# Reading a nanobody interface on UPF0102 protein BN685_00032, edit by edit

The nanobody covers two features of this target: a helical stretch near the start of the chain, which offers aromatic rings and a lysine, and a strand near the end, where basic side chains mix with aromatic and greasy ones. The target is UPF0102 protein BN685_00032, from Eubacteriales. The structures and the binding effects described here, plausible as they may be, are all computed; none has been measured.

Target: MINQRQELGKEGEDFATNYLQKLGYEIIDRNFECKQGEIDIIAKDKNEYVFIEVKTRQNFHYGMPCEAVDERKQKHIWNATRYYIYSHKLEDQYIRIDVIEIYKRKNRFYLHHIKQIK

Starting nanobody: QVQLVESGGGLAKPGGSLRLSCVATGTDLRFHDMGWYRQAPGKDRELVAEITRDGDIDYADSVKGRFTISRDDAKNAVYLQMSDLKSEDTAVYYCNIAKDADEDDPNLFVTYWGQGTRVTVSS

Backbone model:
């Protein structure tokens, strides 16, 4: 049985995917994991491969962080990204790392897309 | 591209007043919900005031009766008039808008945020 936190996180990733598709991104993969880390969504925005962390916050009272990802999490995302690039032979491609934050308030979902965190 | 620029922050004394402004480009504010949030040192960002596209206004209990949110659709701007300022109002104030994501997801909104303007209330 899925609890509310898991259901919110699943809904959040689905909303992020749909949002990216409506923007014209091609969704390549979701929930990629390797020894170096994990990546929630891998997509292509025109000529750029975009590696996306989705942060879903349950029971937001008024907190929505300005900083998208702390430095340690950024290192893990970069390491997983480098592994993905190597294993899929994308070394000559343009890449970008984004964060999508999602929170729920009054039965509505609010999405904040933070492009190119590095 | 949607951009929001806050201004009007600064230093104030208890009991004083400040007026914050937020000007948007790249979107028409008439069709969106707008709000002011604040983040004090060491705290989560919190809602201060919200004005919906339909004109409904909501305030955090801590500011009700002291702060007034308003919008000027001709200038594509939203304002926060702050009166009777207290030390606990010290924070970085952020303006946001919430746009409909699309017709297929009526409960999903895409938000845009400004860089913030600092308000300091001290004697």
């Amino acid at each position: 049985m899925i609890n509310q936190r898991q259901e919110l996180g699943k809904e959040g990733e689905d909303f992020a995917t749909n949002y990216l598709q409506k923007l014209g991104y091609e969704i390549i993969d979701r929930n990629f994991e390797c020894k170096q880390g994990e990546i929630d969504i891998i997509a292509k925005d025109k000529n750029e491969y975009v590696f996306i962390e989705v942060k879903t916050r349950q029971n937001f009272h008024y907190g929505m962080p300005c900083e998208a990802v702390d430095e340690r999490k950024q290192k893990h995302i970069w390491n997983a990204t480098r592994y993905y690039i190597y294993s899929h032979k994308l070394e000559d491609q343009y890449i970008r790392i984004d964060v999508i934050e999602i929170y729920k308030r009054k039965n509505r979902f609010y999405l904040h897309h933070i492009k190119q965190i590095k | 591209q949607v951009q929001l620029v806050e201004s009007g922050g600064g230093l104030a004394k208890p009991g004083g007043s400040l007026r914050l402004s937020c000007v948007a480009t790249g979107t028409d504010l008439r069709f969106h919900d707008m709000g002011w949030y604040r983040q004090a040192p060491g705290k989560d960002r919190e809602l201060v005031a919200e004005i919906t596209r339909d004109g409904d206004i909501d305030y955090a209990d801590s500011v009700k009766g002291r702060f007034t949110i308003s919008r000027d659709d001709a200038k594509n701007a939203v304002y926060l008039q702050m009166s009777d300022l207290k030390s606990e109002d010290t924070a970085v104030y952020y303006c946001n808008i919430a746009k409909d994501a699309d017709e297929d997801d009526p409960n999903l909104f895409v938000t845009y945020w400004g860089q913030g303007t600092r308000v300091t209330v001290s004697s």

Numbering simply runs along each chain, not by an antibody scheme. All edits are in the binder.

In the starting model, the binder's CDR3 lies along the target's strand, with backbone hydrogen bonds to target Phe109 and Leu111. Binder acids pair with target Lys22, Arg105, Lys106 and Arg108. Each variant below is compared with the best design so far.

## Phe109 to Ser, Thr111 to Asn

This CDR3 pair is predicted to be very harmful, so the starting design stayed the best so far. Binder Phe109 had covered target Arg108 and Tyr110, while Thr111 touched target Tyr110 and its side chain hydrogen-bonded to the backbone of Leu111. The variant could not be placed reliably. Serine is probably too small and polar to replace the phenylalanine's cover.

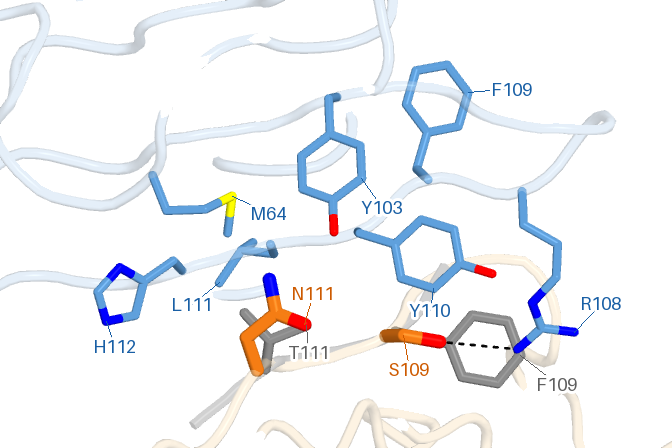
Binder Phe109 to Ser and Thr111 to Asn near target Arg108, Tyr110 and Leu111, with the old side chains gray, the new ones orange and the target's residues blue. Throughout, dashed lines are the polar contacts of just the one model drawn; some don't hold up in repeat predictions, and the text doesn't count them.

## Glu50 to His, Asp104 to Tyr

Predicted affinity fell plainly, and neither edit was kept. Glu50, in CDR2, had formed a salt bridge with target Arg105, and Asp104, in CDR3, one with target Lys22. The new contacts are uncertain, but both edits remove an acid that faced a basic residue, which likely hurt.

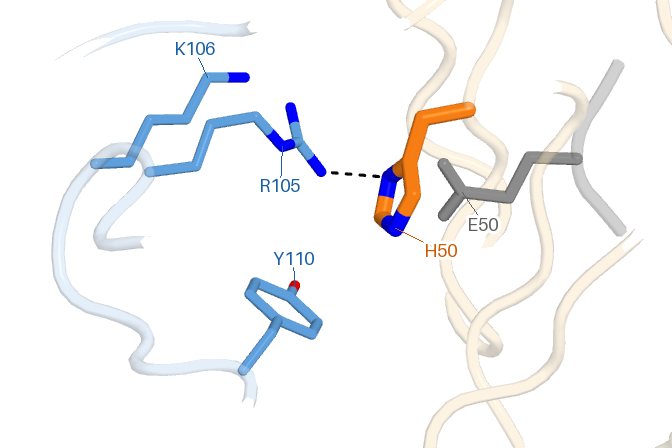
Binder Glu50 to His, with target Arg105, Lys106 and Tyr110.

## Phe109 to Leu, Thr111 to Phe

Predicted affinity is far lower with these two CDR3 edits, and the starting design was retained. They replaced the same contacts with target Arg108, Tyr110 and Leu111 as before, and again the variant's pose was unreliable. One likely cost is that phenylalanine at 111 has no polar side-chain group to replace threonine's hydrogen bond.

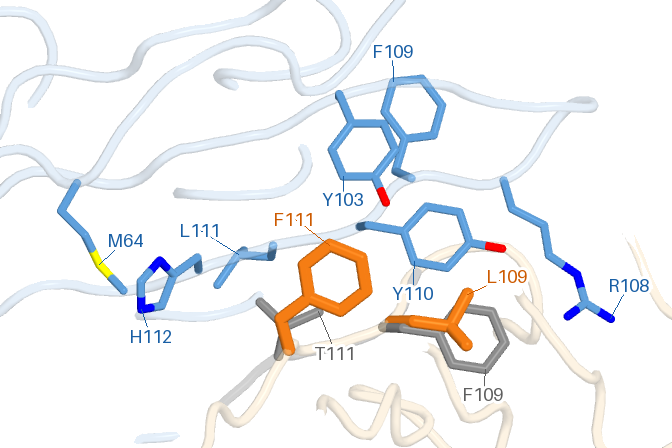
Binder Phe109 to Leu and Thr111 to Phe, with target Arg108, Tyr110 and Leu111.

## Ala101 to Leu, Leu108 to Asn

Together these CDR3 edits are predicted to be helpful, and both were carried forward. Ala101 had no lasting contact; Leu101 reached target Phe15, Asn18, Tyr19 and Lys22. Asn108 kept the old leucine's contact with target Phe15 but lost the one with target Phe109. The larger greasy side chain at 101 probably accounts for the new contacts, though the edits were not tested apart.

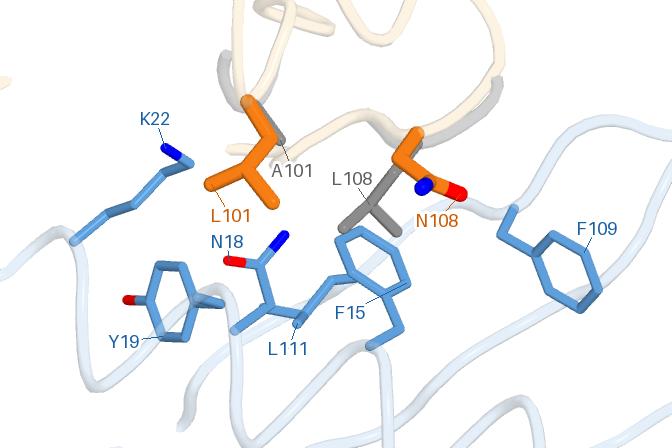
Binder Ala101 to Leu and Leu108 to Asn, with target Phe15, Asn18, Tyr19, Lys22 and Phe109.

## Glu50 to Val, Asp58 to Tyr

This CDR2 pair is predicted to be very harmful, and the best design so far was unchanged. Glu50 had paired with target Arg105 and Asp58 with target Lys106. No dependable pose shows what replaced those salt bridges, but neither valine nor tyrosine brings the negative charge that suits this basic patch.

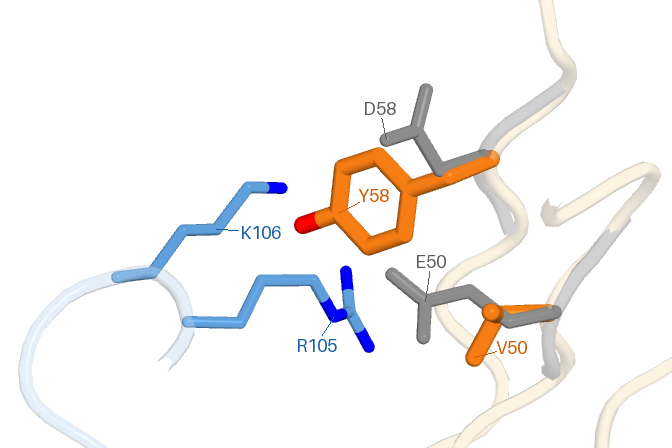
Binder Glu50 to Val and Asp58 to Tyr laid onto the earlier design's pose, with target Arg105 and Lys106.

## Asp58 to Tyr, Asp102 to Gln

Predicted affinity is lower here, though not drastically, and both edits were dropped. Tyr58, in CDR2, lost the salt bridge with target Lys106 and found no stable contact instead. In CDR3, Gln102 still touched target Lys22, but without Asp102's salt bridge. Loss of charge at both sites is the likely reason.

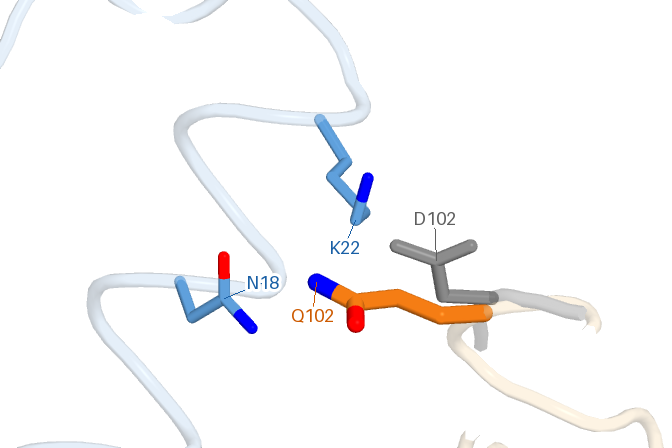
Binder Asp102 to Gln, with target Asn18 and Lys22.

## Glu50 to Asp, Asn107 to Phe

Predicted affinity dropped sharply, and the best design so far stood. Glu50 in CDR2 had its salt bridge with target Arg105; Asn107 in CDR3 had a backbone-to-backbone hydrogen bond with target Phe109. The variant's contacts could not be resolved. Aspartate keeps the charge but is shorter, so it may reach the arginine less well.

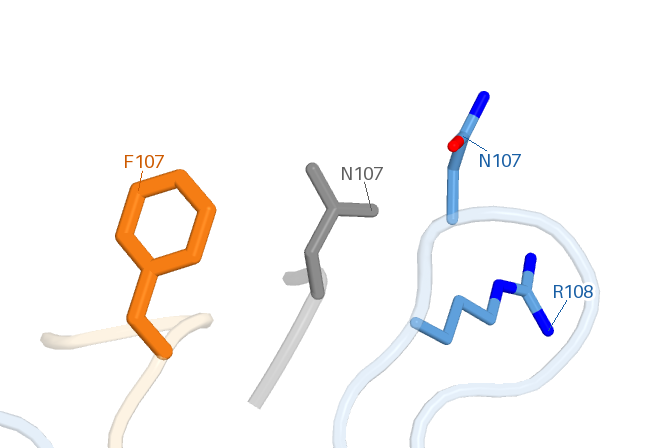
Binder Asn107 to Phe laid onto the earlier design's pose, with target Asn107 and Arg108.

## Asp58 to Asn, Phe109 to Gly

This variant is predicted to be much weaker, and it was not carried forward. Asp58 in CDR2 had paired with target Lys106, and Phe109 in CDR3 had covered target Arg108 and Tyr110. Its pose was too uncertain to read, but the edits remove a charge and an entire aromatic side chain, either of which could be costly.

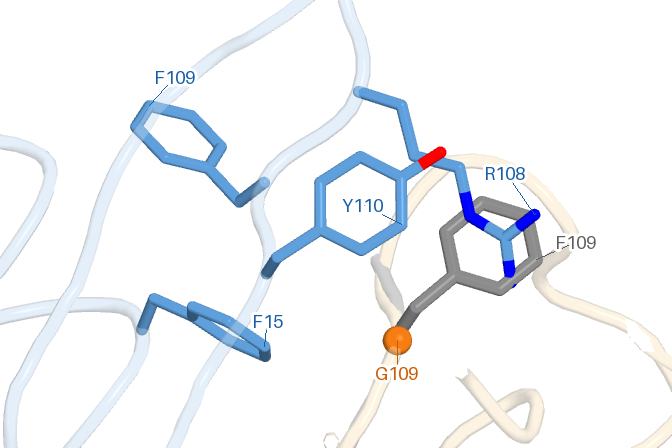
Binder Phe109 to Gly, with target Phe15, Arg108, Phe109 and Tyr110.

## Asn108 to Ile, Thr111 to Gly

These CDR3 edits are predicted to be strongly harmful; the best design so far kept Asn108 and Thr111. Asn108 had touched target Phe15, and Thr111 had held target Tyr110 and the backbone of Leu111. No trustworthy pose emerged. Glycine has no side chain to make threonine's hydrogen bond, a probable part of the loss.

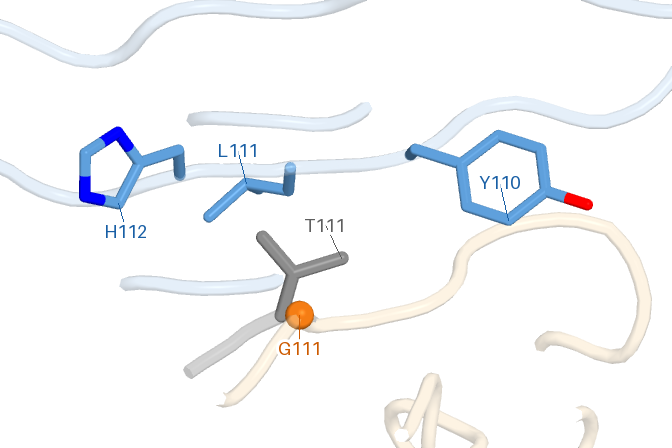
Binder Thr111 to Gly, with target Tyr110, Leu111 and His112.

## Leu101 to Trp, Phe109 to Leu

Predicted affinity is much lower for this CDR3 pair, so both edits were left out. Leu101 had sat among target Phe15, Asn18, Tyr19 and Lys22, and Phe109 against target Arg108 and Tyr110. The variant's own contacts are unclear. Tryptophan is much bulkier than leucine and may not fit the same space.

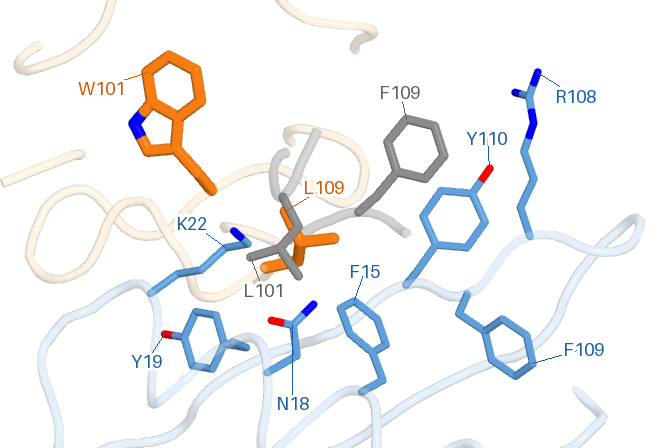
Binder Leu101 to Trp and Phe109 to Leu laid onto the earlier design's pose, with target Phe15, Tyr19, Lys22, Arg108 and Tyr110.

## Asp33 to Glu, Phe109 to Met

Predicted affinity rose, and both edits joined the best design so far. In CDR1, Asp33 had made only slight contact with target Arg108; Glu33 formed a salt bridge with it and also hydrogen-bonded to target Tyr110. In CDR3, Met109 kept the backbone hydrogen bonds to target Phe109 and Leu111 and the contact with Tyr110, but left Arg108. Glu50 also gained a salt bridge with target Lys106. Glutamate's extra length probably helped it reach, though the edits' shares can't be separated.

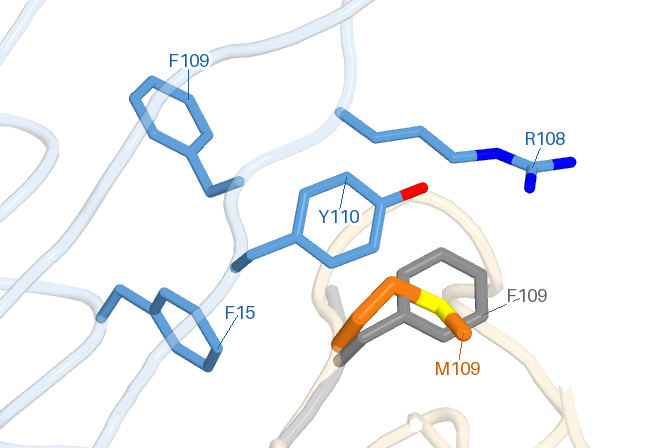
Binder Phe109 to Met, with target Phe15, Arg108, Phe109 and Tyr110.

## Glu50 to Gln, Ala98 to Leu

This pair is predicted to be very harmful, and neither edit was kept. Gln50, in CDR2, lost the salt bridges with target Arg105 and Lys106 and held nothing steadily. Leu98, in CDR3, still touched target Tyr110, as Ala98 had, but Glu33 lost its hydrogen bond there. Glutamine's lack of charge is the likeliest problem.

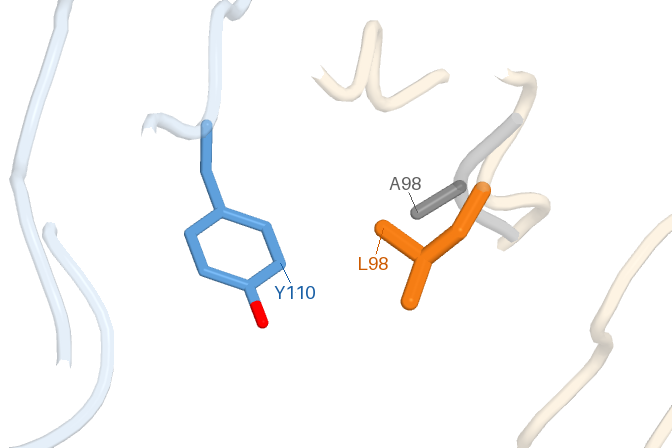
Binder Ala98 to Leu, with target Tyr110.

## Asp100 to Pro, Asn108 to Arg

These CDR3 edits are predicted to be helpful, and both were carried forward. Arg108 kept the contact with target Phe15 and added target Phe109, plausibly because its side chain is longer than asparagine's. Position 100 had no stable contact before or after, so the contacts don't show what proline contributed.

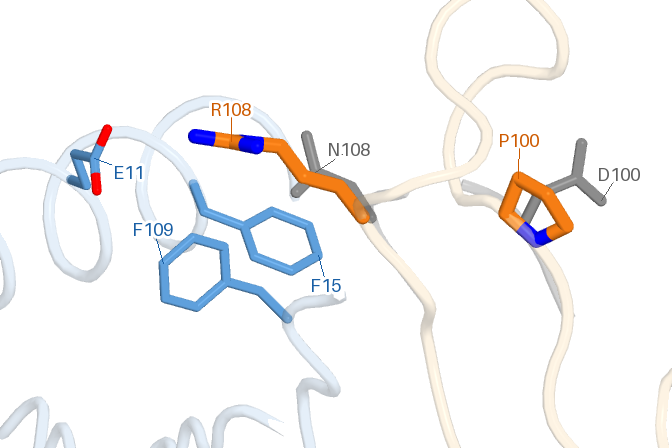
Binder Asp100 to Pro and Asn108 to Arg, with target Glu11, Phe15 and Phe109.

## Met109 to Tyr, Val110 to Met

Predicted affinity fell plainly, and the best design so far kept Met109 and Val110. The CDR3 contacts largely survived: Tyr109 kept the backbone hydrogen bonds and Tyr110 and even added target Arg108, while Met110 stayed against target Tyr19. Binder Asn107 lost its contact with Arg108, but that alone hardly explains the result.

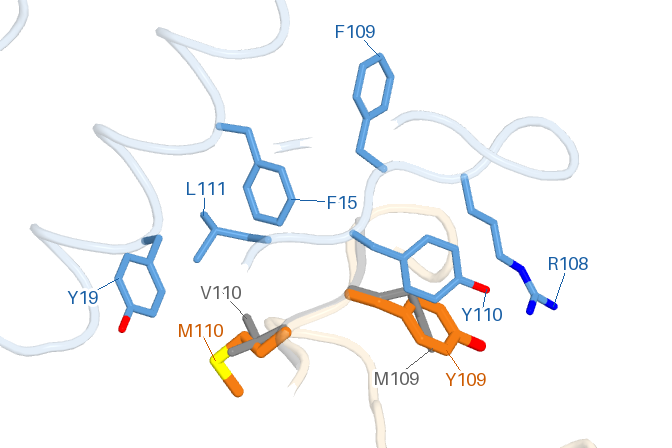
Binder Met109 to Tyr and Val110 to Met, with target Tyr19, Arg108, Phe109, Tyr110 and Leu111.

## Leu101 to Lys, Asn107 to Lys

This CDR3 pair is predicted to be severely harmful and was not kept. Leu101 had lain against target Phe15, Asn18, Tyr19 and Lys22; Asn107 had touched target Arg108 and hydrogen-bonded through its backbone to Phe109. The new pose was unreliable, but adding positive charge beside a basic surface probably causes repulsion.

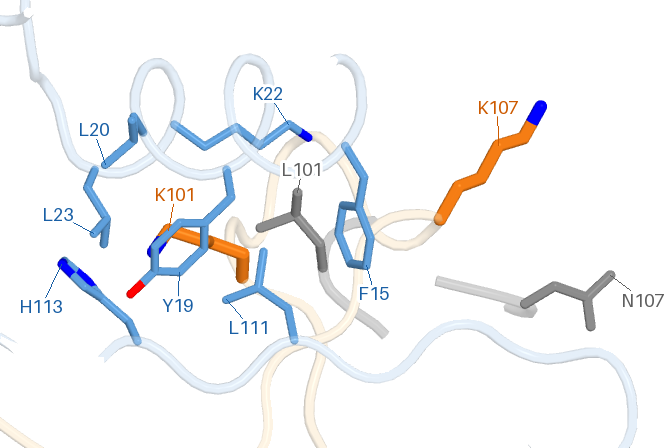
Binder Leu101 to Lys and Asn107 to Lys laid onto the earlier design's pose, with target Phe15, Tyr19 and Lys22.

## The design that came out best

The best overall is the variant that brought in Pro100 and Arg108, which also carries Glu33, Leu101 and Met109. Its predicted affinity is far higher than the starting design's.

Final nanobody: QVQLVESGGGLAKPGGSLRLSCVATGTDLRFHEMGWYRQAPGKDRELVAEITRDGDIDYADSVKGRFTISRDDAKNAVYLQMSDLKSEDTAVYYCNIAKPLDEDDPNRMVTYWGQGTRVTVSS

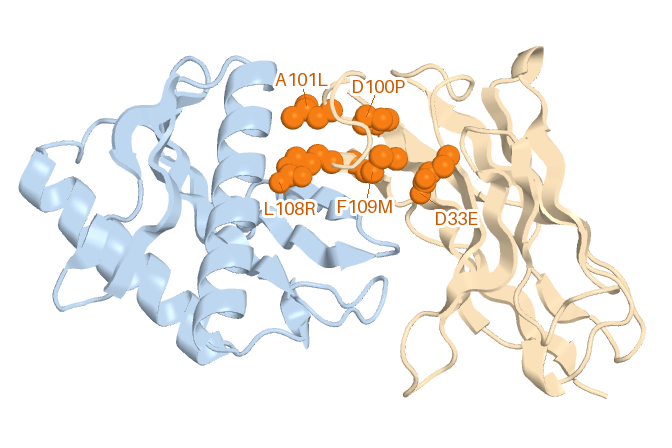
The whole final complex, with the target pale blue, the binder pale orange and the side chains that differ from the start as orange spheres.

## What this target wants from a binder

The predictions favor acids facing the target's basic patch. Glu33 and Glu50 pair with Arg105 and Arg108 or Lys106, and Asp102 with Lys22. Every replacement of Glu50, even by aspartate, came out worse, as did every replacement of Asp58, though always alongside another edit.

Against the helix, position 101 favors a mid-sized greasy side chain: leucine arrived in a better variant, while tryptophan and lysine appeared in much worse ones. Arginine at 108 seems to suit the aromatic surface of Phe15 and Phe109.

Along the strand, Thr111 looks worth keeping, since asparagine, phenylalanine and glycine all featured in large losses. Asn107 also looks best left alone. Position 109 is choosier than its contacts explain: methionine came with a gain, while serine, glycine, leucine and tyrosine came with losses.

What to avoid, on these predictions, is neutralizing the acids, adding positive charge near Lys22 and Arg108, or trimming the side chains at 109 and 111. Because edits came in pairs, each lesson about a single position remains tentative.